The target was a DUF6415 family natural product biosynthesis protein from Streptomyces, possibly one domain of it: MRARARRALTEAIPPDDLDSVVTALRGYAQRLIPDVERLAHEEPSGSAPRYAASVCVMTARDRLRLGNGGTLAVRIAVAQKLARAVTALCDHYENLGRQA

The starting binder was a 119-residue nanobody: EVQLVESGGGVVQPGGSLRLSCAASGSISSRNYMAWYRQAPGKQRELVALITRDGTSASADSVKGRFTISRVNAKDTVYLQMNSLRPEDTALYYCYMLQLGGGRITEYWGQGTLVTVSS

The predicted pose of the binder on its target:
Amino acid sequence: MRARARRALTEAIPPDDLDSVVTALRGYAQRLIPDVERLAHEEPSGSAPRYAASVCVMTARDRLRLGNGGTLAVRIAVAQKLARAVTALCDHYENLGRQA
Amino acid sequence: EVQLVESGGGVVQPGGSLRLSCAASGSISSRNYMAWYRQAPGKQRELVALITRDGTSASADSVKGRFTISRVNAKDTVYLQMNSLRPEDTALYYCYMLQLGGGRITEYWGQGTLVTVSS
């Protein structure tokens, strides 16, 4: 998950691969959200780790509501937003995770 | 190493406003979350607001709609705008940073700036 998201942010995405990259990133975010949300709830109520993970989940859900875009530039921008969401979800999963 | 220095505290009347600042020394990486905590006399320290590196924020219910956290990454600075202040907002306010990395969380604390809301 992390490596695919990193490549989407650091490398040019071939136009022919763009739909497959976006589909993968949406799938990764959808799978990570419940895990990160569970880990956040294991942190104390009112704590910064819980708030940070919760904001991350909220942001990822918002980005999953984006359409793929019509123009190439917008489609690339959507892919990059999804990649940043997946990267952030992975960060919380790996650094909060005791139950991964 | 990261050091956090708060400023902007003072005495203000109920209904007034204050803006707190926090300067960070050292590099604030993209893995950081910045926040403000407060501690009133005889009470537990509580989270007030938190902000991500890209500007998305969350606030505690007790201050929602009255306090706004913001950050300027180019200046390594975090702000807390406090409006409609009430006597129960009187507390020592701490800047806080949450750093994710290496399979763990690391927490950094400032020394605090005092806010007194008094008629």

Residues are numbered sequentially along each chain, not by an antibody scheme. All structures and outcomes were computed, and none was measured experimentally.

The site lay mainly on two helical stretches of the target. One offered a largely nonpolar surface of A48, P49, Y51, A52 and V55, followed by T59 and R63. The other was more polar, presenting D91, H92 and N95. The nanobody covered the first with CDR2 and nearby framework residues, its D54 forming a salt bridge with target R63, while CDR1 and CDR3 reached both.

## Variant 1

With Y33W, L50I and S59W, predicted binding ended up far worse than for the starting design, the first reference. Binder Y33 had rested on target A52 and H92 and hydrogen-bonded to the histidine, while binder L50 covered target A48 and A52. Tryptophan is bulkier and lacks tyrosine's hydroxyl, and isoleucine branches closer to the backbone than leucine. Either could have spoiled the fit, but no reliable pose emerged to show how.

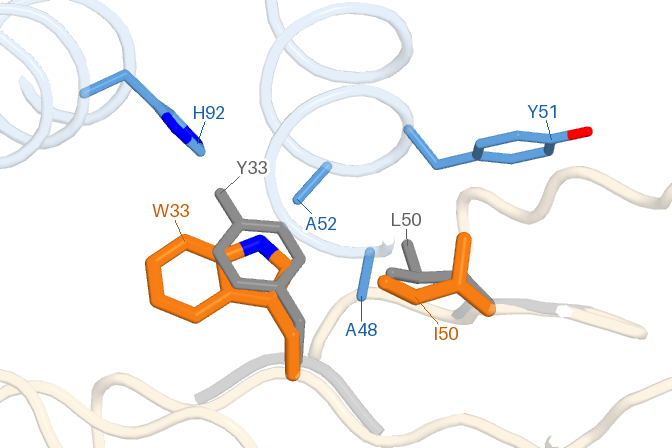
Y33W and L50I are overlaid on the earlier pose near target A48, Y51, A52 and H92, with old side chains gray, new ones orange and target residues blue. These views use one predicted model apiece and draw its polar contacts as dashes; the description keeps to bonds found in a majority of the models.

## Variant 2

L98W and G101Q gave a far worse predicted binder. Binder L98 had lain against target P49, and the G101 backbone had hydrogen-bonded to target N95. The variant could not be placed with confidence. Both mutations enlarged CDR3 residues, so crowding is a plausible cause.

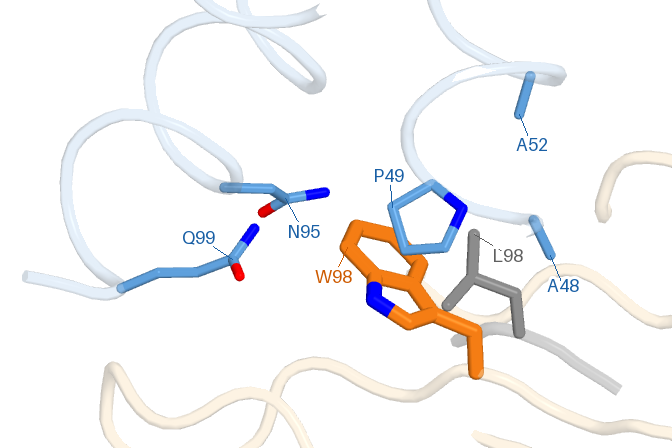
L98W is shown with target A48, P49, A52, N95 and Q99.

## Variant 3

For L50R with G103D, computed binding was far weaker than the reference's, with no dependable pose. Arginine put a charge where leucine had covered target A48 and A52, whose methyl groups cannot compensate it. Aspartate may also have restricted the CDR3 backbone where glycine had bonded to target N95.

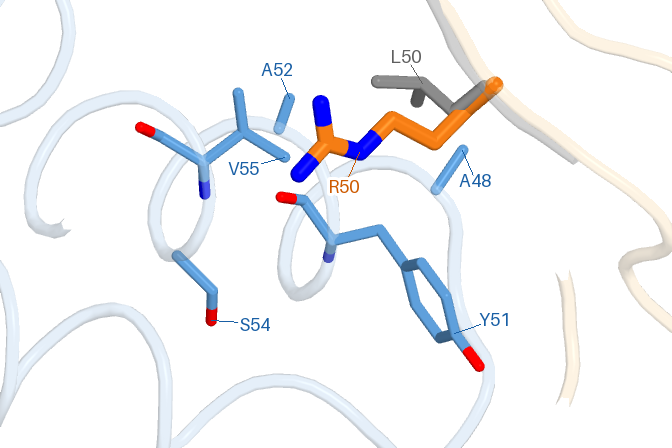
L50R is overlaid on the earlier pose near target A48, Y51, A52 and V55.

## Variant 4

R31P, S57L and R104F sent predicted binding sharply downward and left the pose uncertain. Binder R31 had formed a salt bridge with target D91, the R104 backbone had bonded to target N95, and S57 had lacked a consistent partner. Proline removes the charge and constrains the backbone, though its effect cannot be separated from the other two.

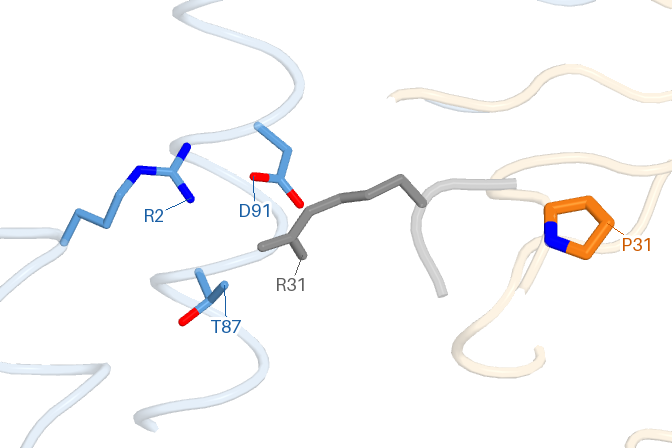
R31P is overlaid on the earlier pose near target R2, T87 and D91.

## Variant 5

T52S was predicted to perform better than the reference and took its place. Threonine and serine both only grazed target V55, so the local contact does not explain the gain. Elsewhere, binder T56 gained a hydrogen bond to target T59 and binder I105 settled against target N95, while binder Y37 and L98 lost their hold on target A48 and P49, respectively. Removing a methyl group may have let the nanobody seat itself differently.

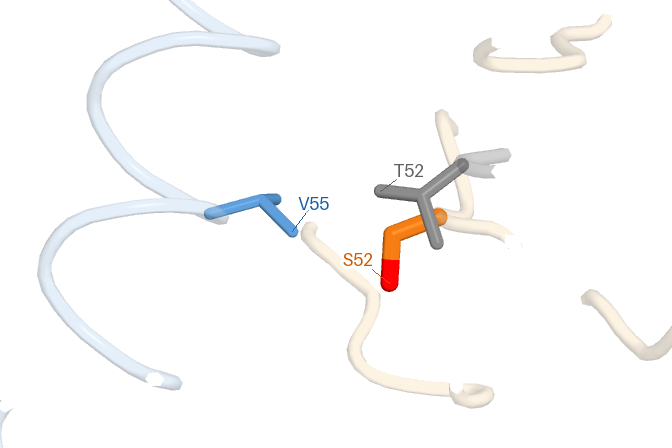
T52S is shown beside target V55.

## Variant 6

As for L100R, the nanobody ended up with far worse modelled binding. Leucine had fitted against target D91 and H92. Arginine might seem a natural partner for that aspartate, yet no convincing pose was found, suggesting that the position needed nonpolar packing more than an opposite charge.

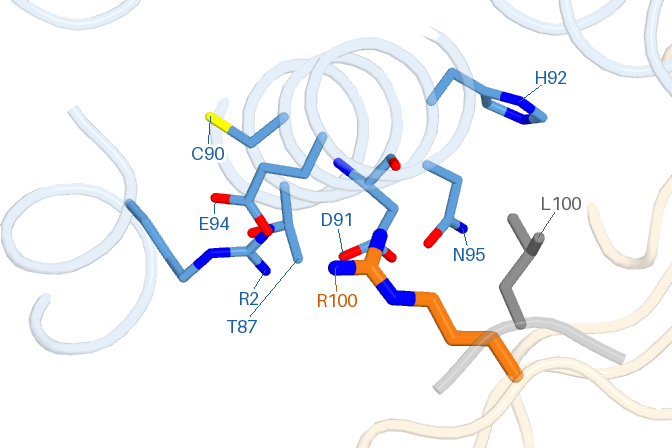
L100R is overlaid on the earlier pose near target D91, H92, E94 and N95.

## Variant 7

S57V made a worse predicted binder. Like serine, valine merely brushed target V55 and M58. Binder Y37 recovered its contacts with target A48, which binder L98 also met, but the R104 backbone lost its bond to target N95. This partly reversed the shift seen with T52S, hinting that extra contact at target A48 was worth little.

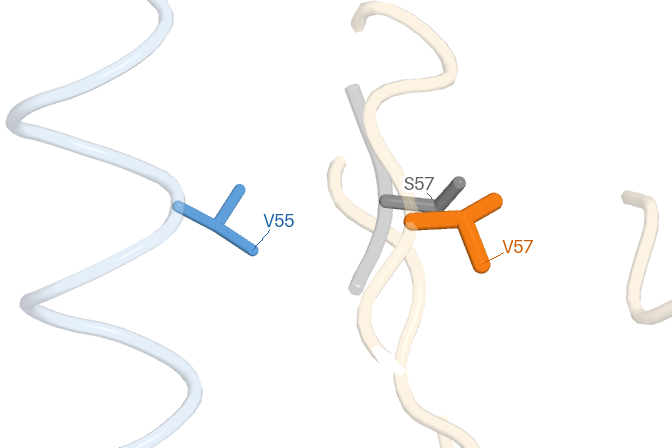
S57V is shown beside target V55.

## Variant 8

The computed binding of the L50D and G103P variant was far weaker than the reference's, and its pose was unresolved. Binder L50 by then lay against target A48, Y51, A52 and V55, where burying a carboxylate should be costly. Binder G103 had only skimmed target N95 and R98, but proline could have distorted its loop.

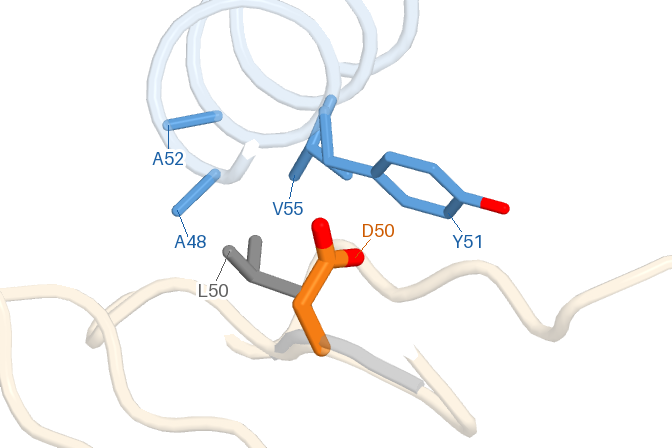
L50D is overlaid on the earlier pose near target A48, Y51, A52 and V55.

## Variant 9

L98M, G101V and G102N moved predicted binding upward, and all three entered the reference. Binder M98 and V101 made only light contacts. N102, replacing a glycine that had grazed target R98, hydrogen-bonded to target R6 and, through its backbone, to target D91. The binder's G103 backbone also bonded to that aspartate, although R104 lost its bond to target N95 and approached the like-charged target R98. The new polar contacts may explain the gain, but no mutation was tested alone.

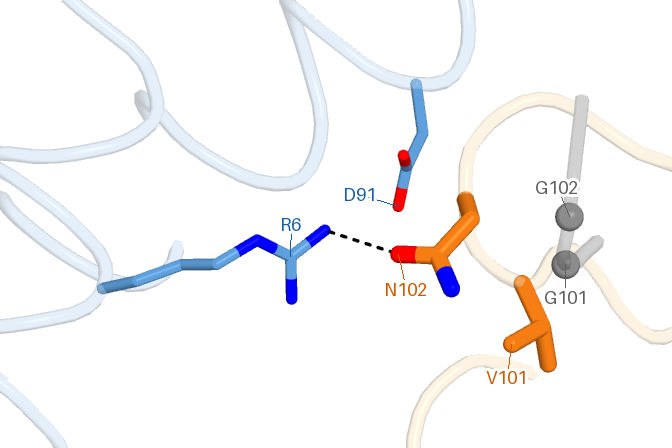
G102N and G101V are shown with target R6 and D91.

## Variant 10

The A58L and I105Q variant outperformed the reference in the prediction and replaced it. Leucine kept alanine's contact with target Y51, offering the ring more nonpolar surface. Glutamine kept isoleucine's packing against target N95 and added hydrogen bonds to target N95 and Q99, as suits an amide among amides. Either mutation could have helped, despite the loss of binder N102's backbone bond to target D91.

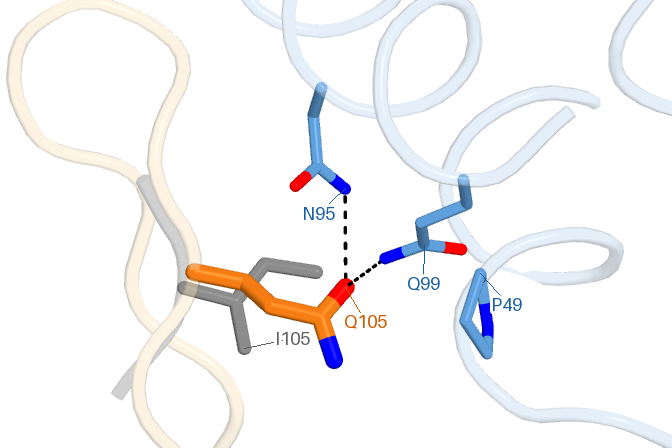
I105Q is shown with target P49, N95 and Q99.

## Variant 11

With R31A, L50A and G103S, expected binding ended up far worse, without a trustworthy pose. The alanines removed the salt bridge to target D91 and much of the side chain covering target Y51, A52 and V55. Serine replaced a glycine whose backbone bonded to target D91, N95 and R98, so both halves of the interface may have suffered.

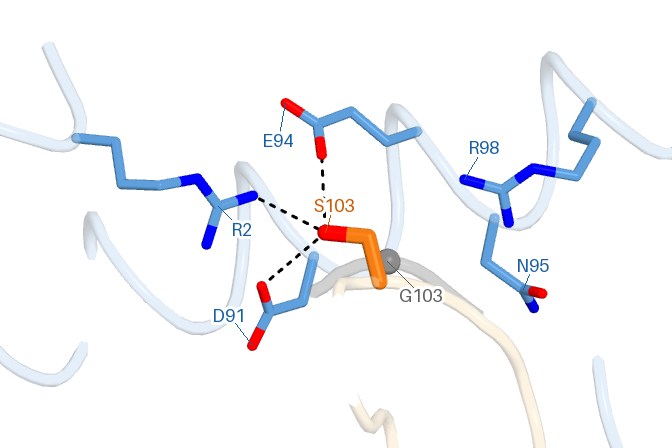
G103S is shown with target R2, D91, E94, N95 and R98.

## Variant 12

S52Y and S57G produced a far worse predicted binder in a different pose. Both serines had lightly touched target V55. Now Y52 lay against target P49, N95 and Q99, and G57 had no steady partner. The original arrangement may have had no room for a ring at binder position 52.

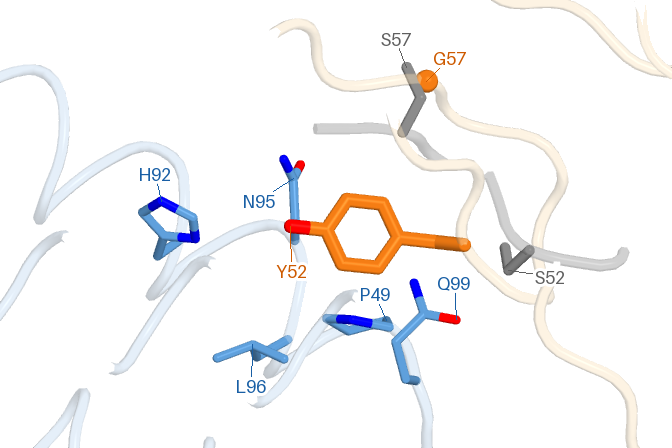
S52Y and S57G are shown with the old binder overlaid on the new pose, near target P49, N95 and Q99.

## Variant 13

For L100M, modelled binding was on par with the reference, which was retained. Methionine covered target D91, H92 and N95 as leucine had, with minor contact changes elsewhere. Unlike arginine, it is nonpolar and close to leucine in size, which probably made it acceptable.

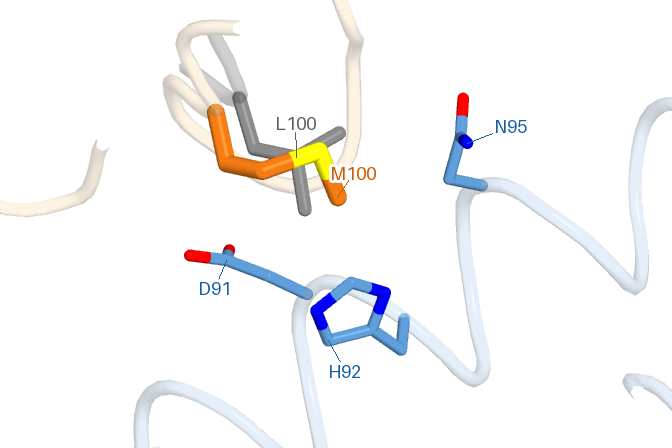
L100M is shown with target D91, H92 and N95.

## Variant 14

S59G and L100N took predicted binding steeply downward, leaving no reliable pose. Binder S59 had only brushed target Y51, whereas L100 had sat against target D91, H92 and N95. The shorter, polar asparagine may have lost that packing, although glycine could also have loosened CDR2.

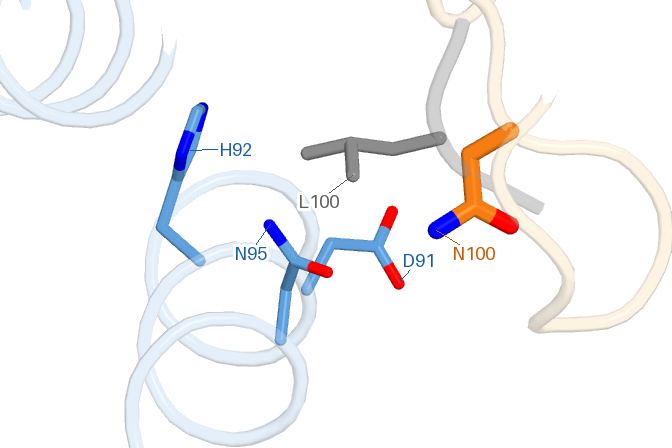
L100N is overlaid on the earlier pose near target D91, H92 and N95.

## Variant 15

L58D performed far worse than the reference in the prediction and could not be placed securely. Alanine and leucine had both rested on target Y51. Aspartate would have to shed water to lie against that ring, a likely reason why this single mutation cost so much.

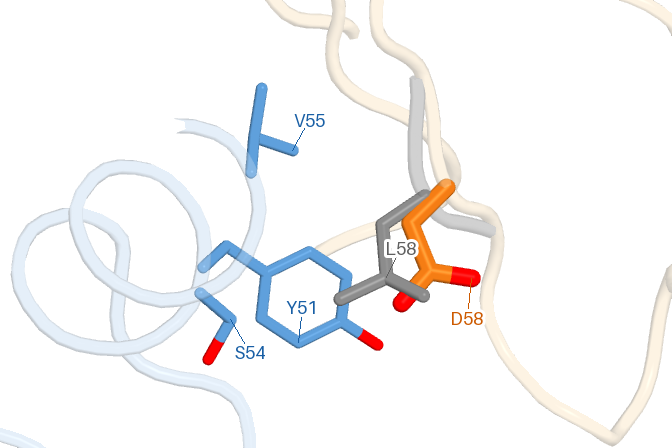
L58D is overlaid on the earlier pose near target Y51, S54 and V55.

## Variant 16

As for S57N, L58Y and L100E, computed binding ended up far worse, with the pose in doubt. Glutamate put a negative charge where leucine had met target D91, inviting repulsion. Tyrosine may have crowded target Y51, while asparagine replaced a serine that made only glancing contacts.

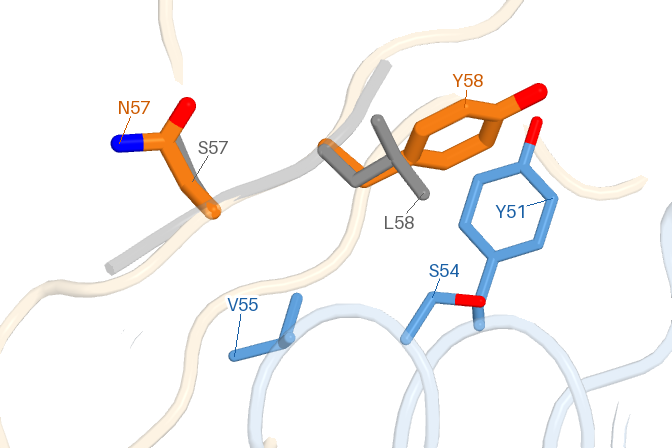
L58Y and S57N are overlaid on the earlier pose near target Y51, S54 and V55.

## Variant 17

T56V and Q105N brought essentially no change in predicted binding and were not kept. Valine preserved threonine's packing against target V55 and M58 but lacked the hydroxyl that bonded to target T59. Asparagine, shorter than glutamine, lost the bonds to target N95 and Q99. These hydrogen bonds apparently contributed little overall, perhaps because water can replace them.

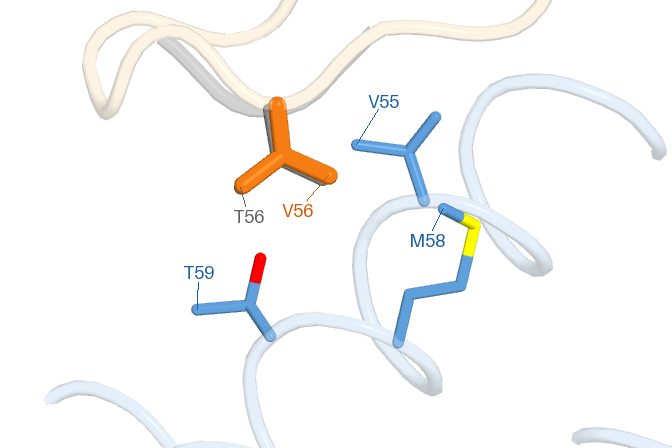
T56V is shown with target V55, M58 and T59.

## Variant 18

For R31G, T56V and R104I, expected binding was about level with the reference, which again stayed. Glycine gave up arginine's contacts with target T87, A88 and D91, including the salt bridge, and valine again kept its packing. Isoleucine barely reached target R98, against which binder R104 had lain. Relief of that charge repulsion may have offset the losses, or the salt bridge may have mattered little.

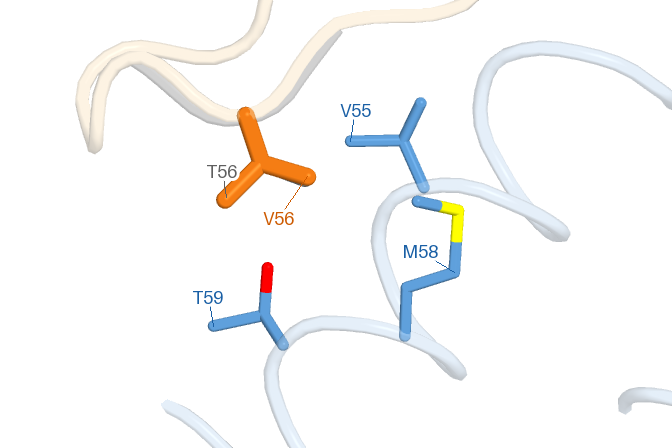
T56V is shown beside target V55, M58 and T59.

## The best design and its interface

Variant 10 was the best overall, carrying T52S, A58L, L98M, G101V, G102N and I105Q. It had a confidently modelled interface and was predicted to bind far better than the start.

Its sequence was: EVQLVESGGGVVQPGGSLRLSCAASGSISSRNYMAWYRQAPGKQRELVALISRDGTSLSADSVKGRFTISRVNAKDTVYLQMNSLRPEDTALYYCYMMQLVNGRQTEYWGQGTLVTVSS

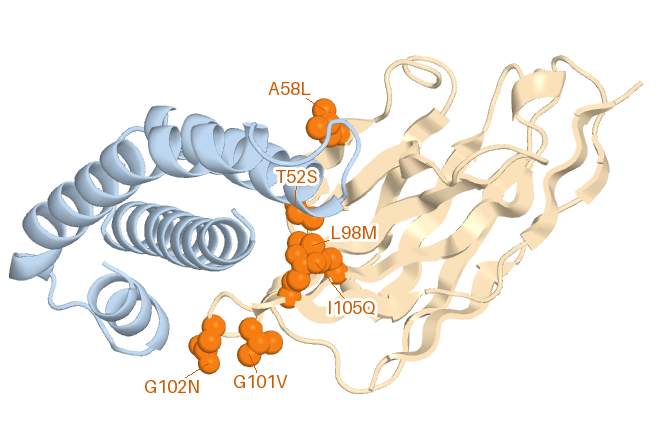
The final complex shows the target in pale blue and the binder in pale orange, with side chains that differ from the start as orange spheres.

The predictions favored nonpolar cover over target Y51, A52 and V55, supplied by binder L50 and L58, with Y33 spanning across to target H92. They favored leucine or methionine at binder position 100, against target D91, H92 and N95, and serine at binder positions 52 and 57. Around this core, binder D54 paired with target R63, though it was never varied, and the G103 backbone bonded to the polar helix. The polar contacts of binder R31, T56 and Q105 appeared more dispensable.

The clearest things to avoid were aspartate at binder position 58 and arginine at 100, each predicted to be very damaging alone. Replacing binder Y33, L50 or G103, or putting an aromatic ring at 52 or 98, also went with large predicted losses, though only in combined mutations. Overall, the predictions favored closely fitting, uncharged side chains at the center of this site, with charges left to its rim.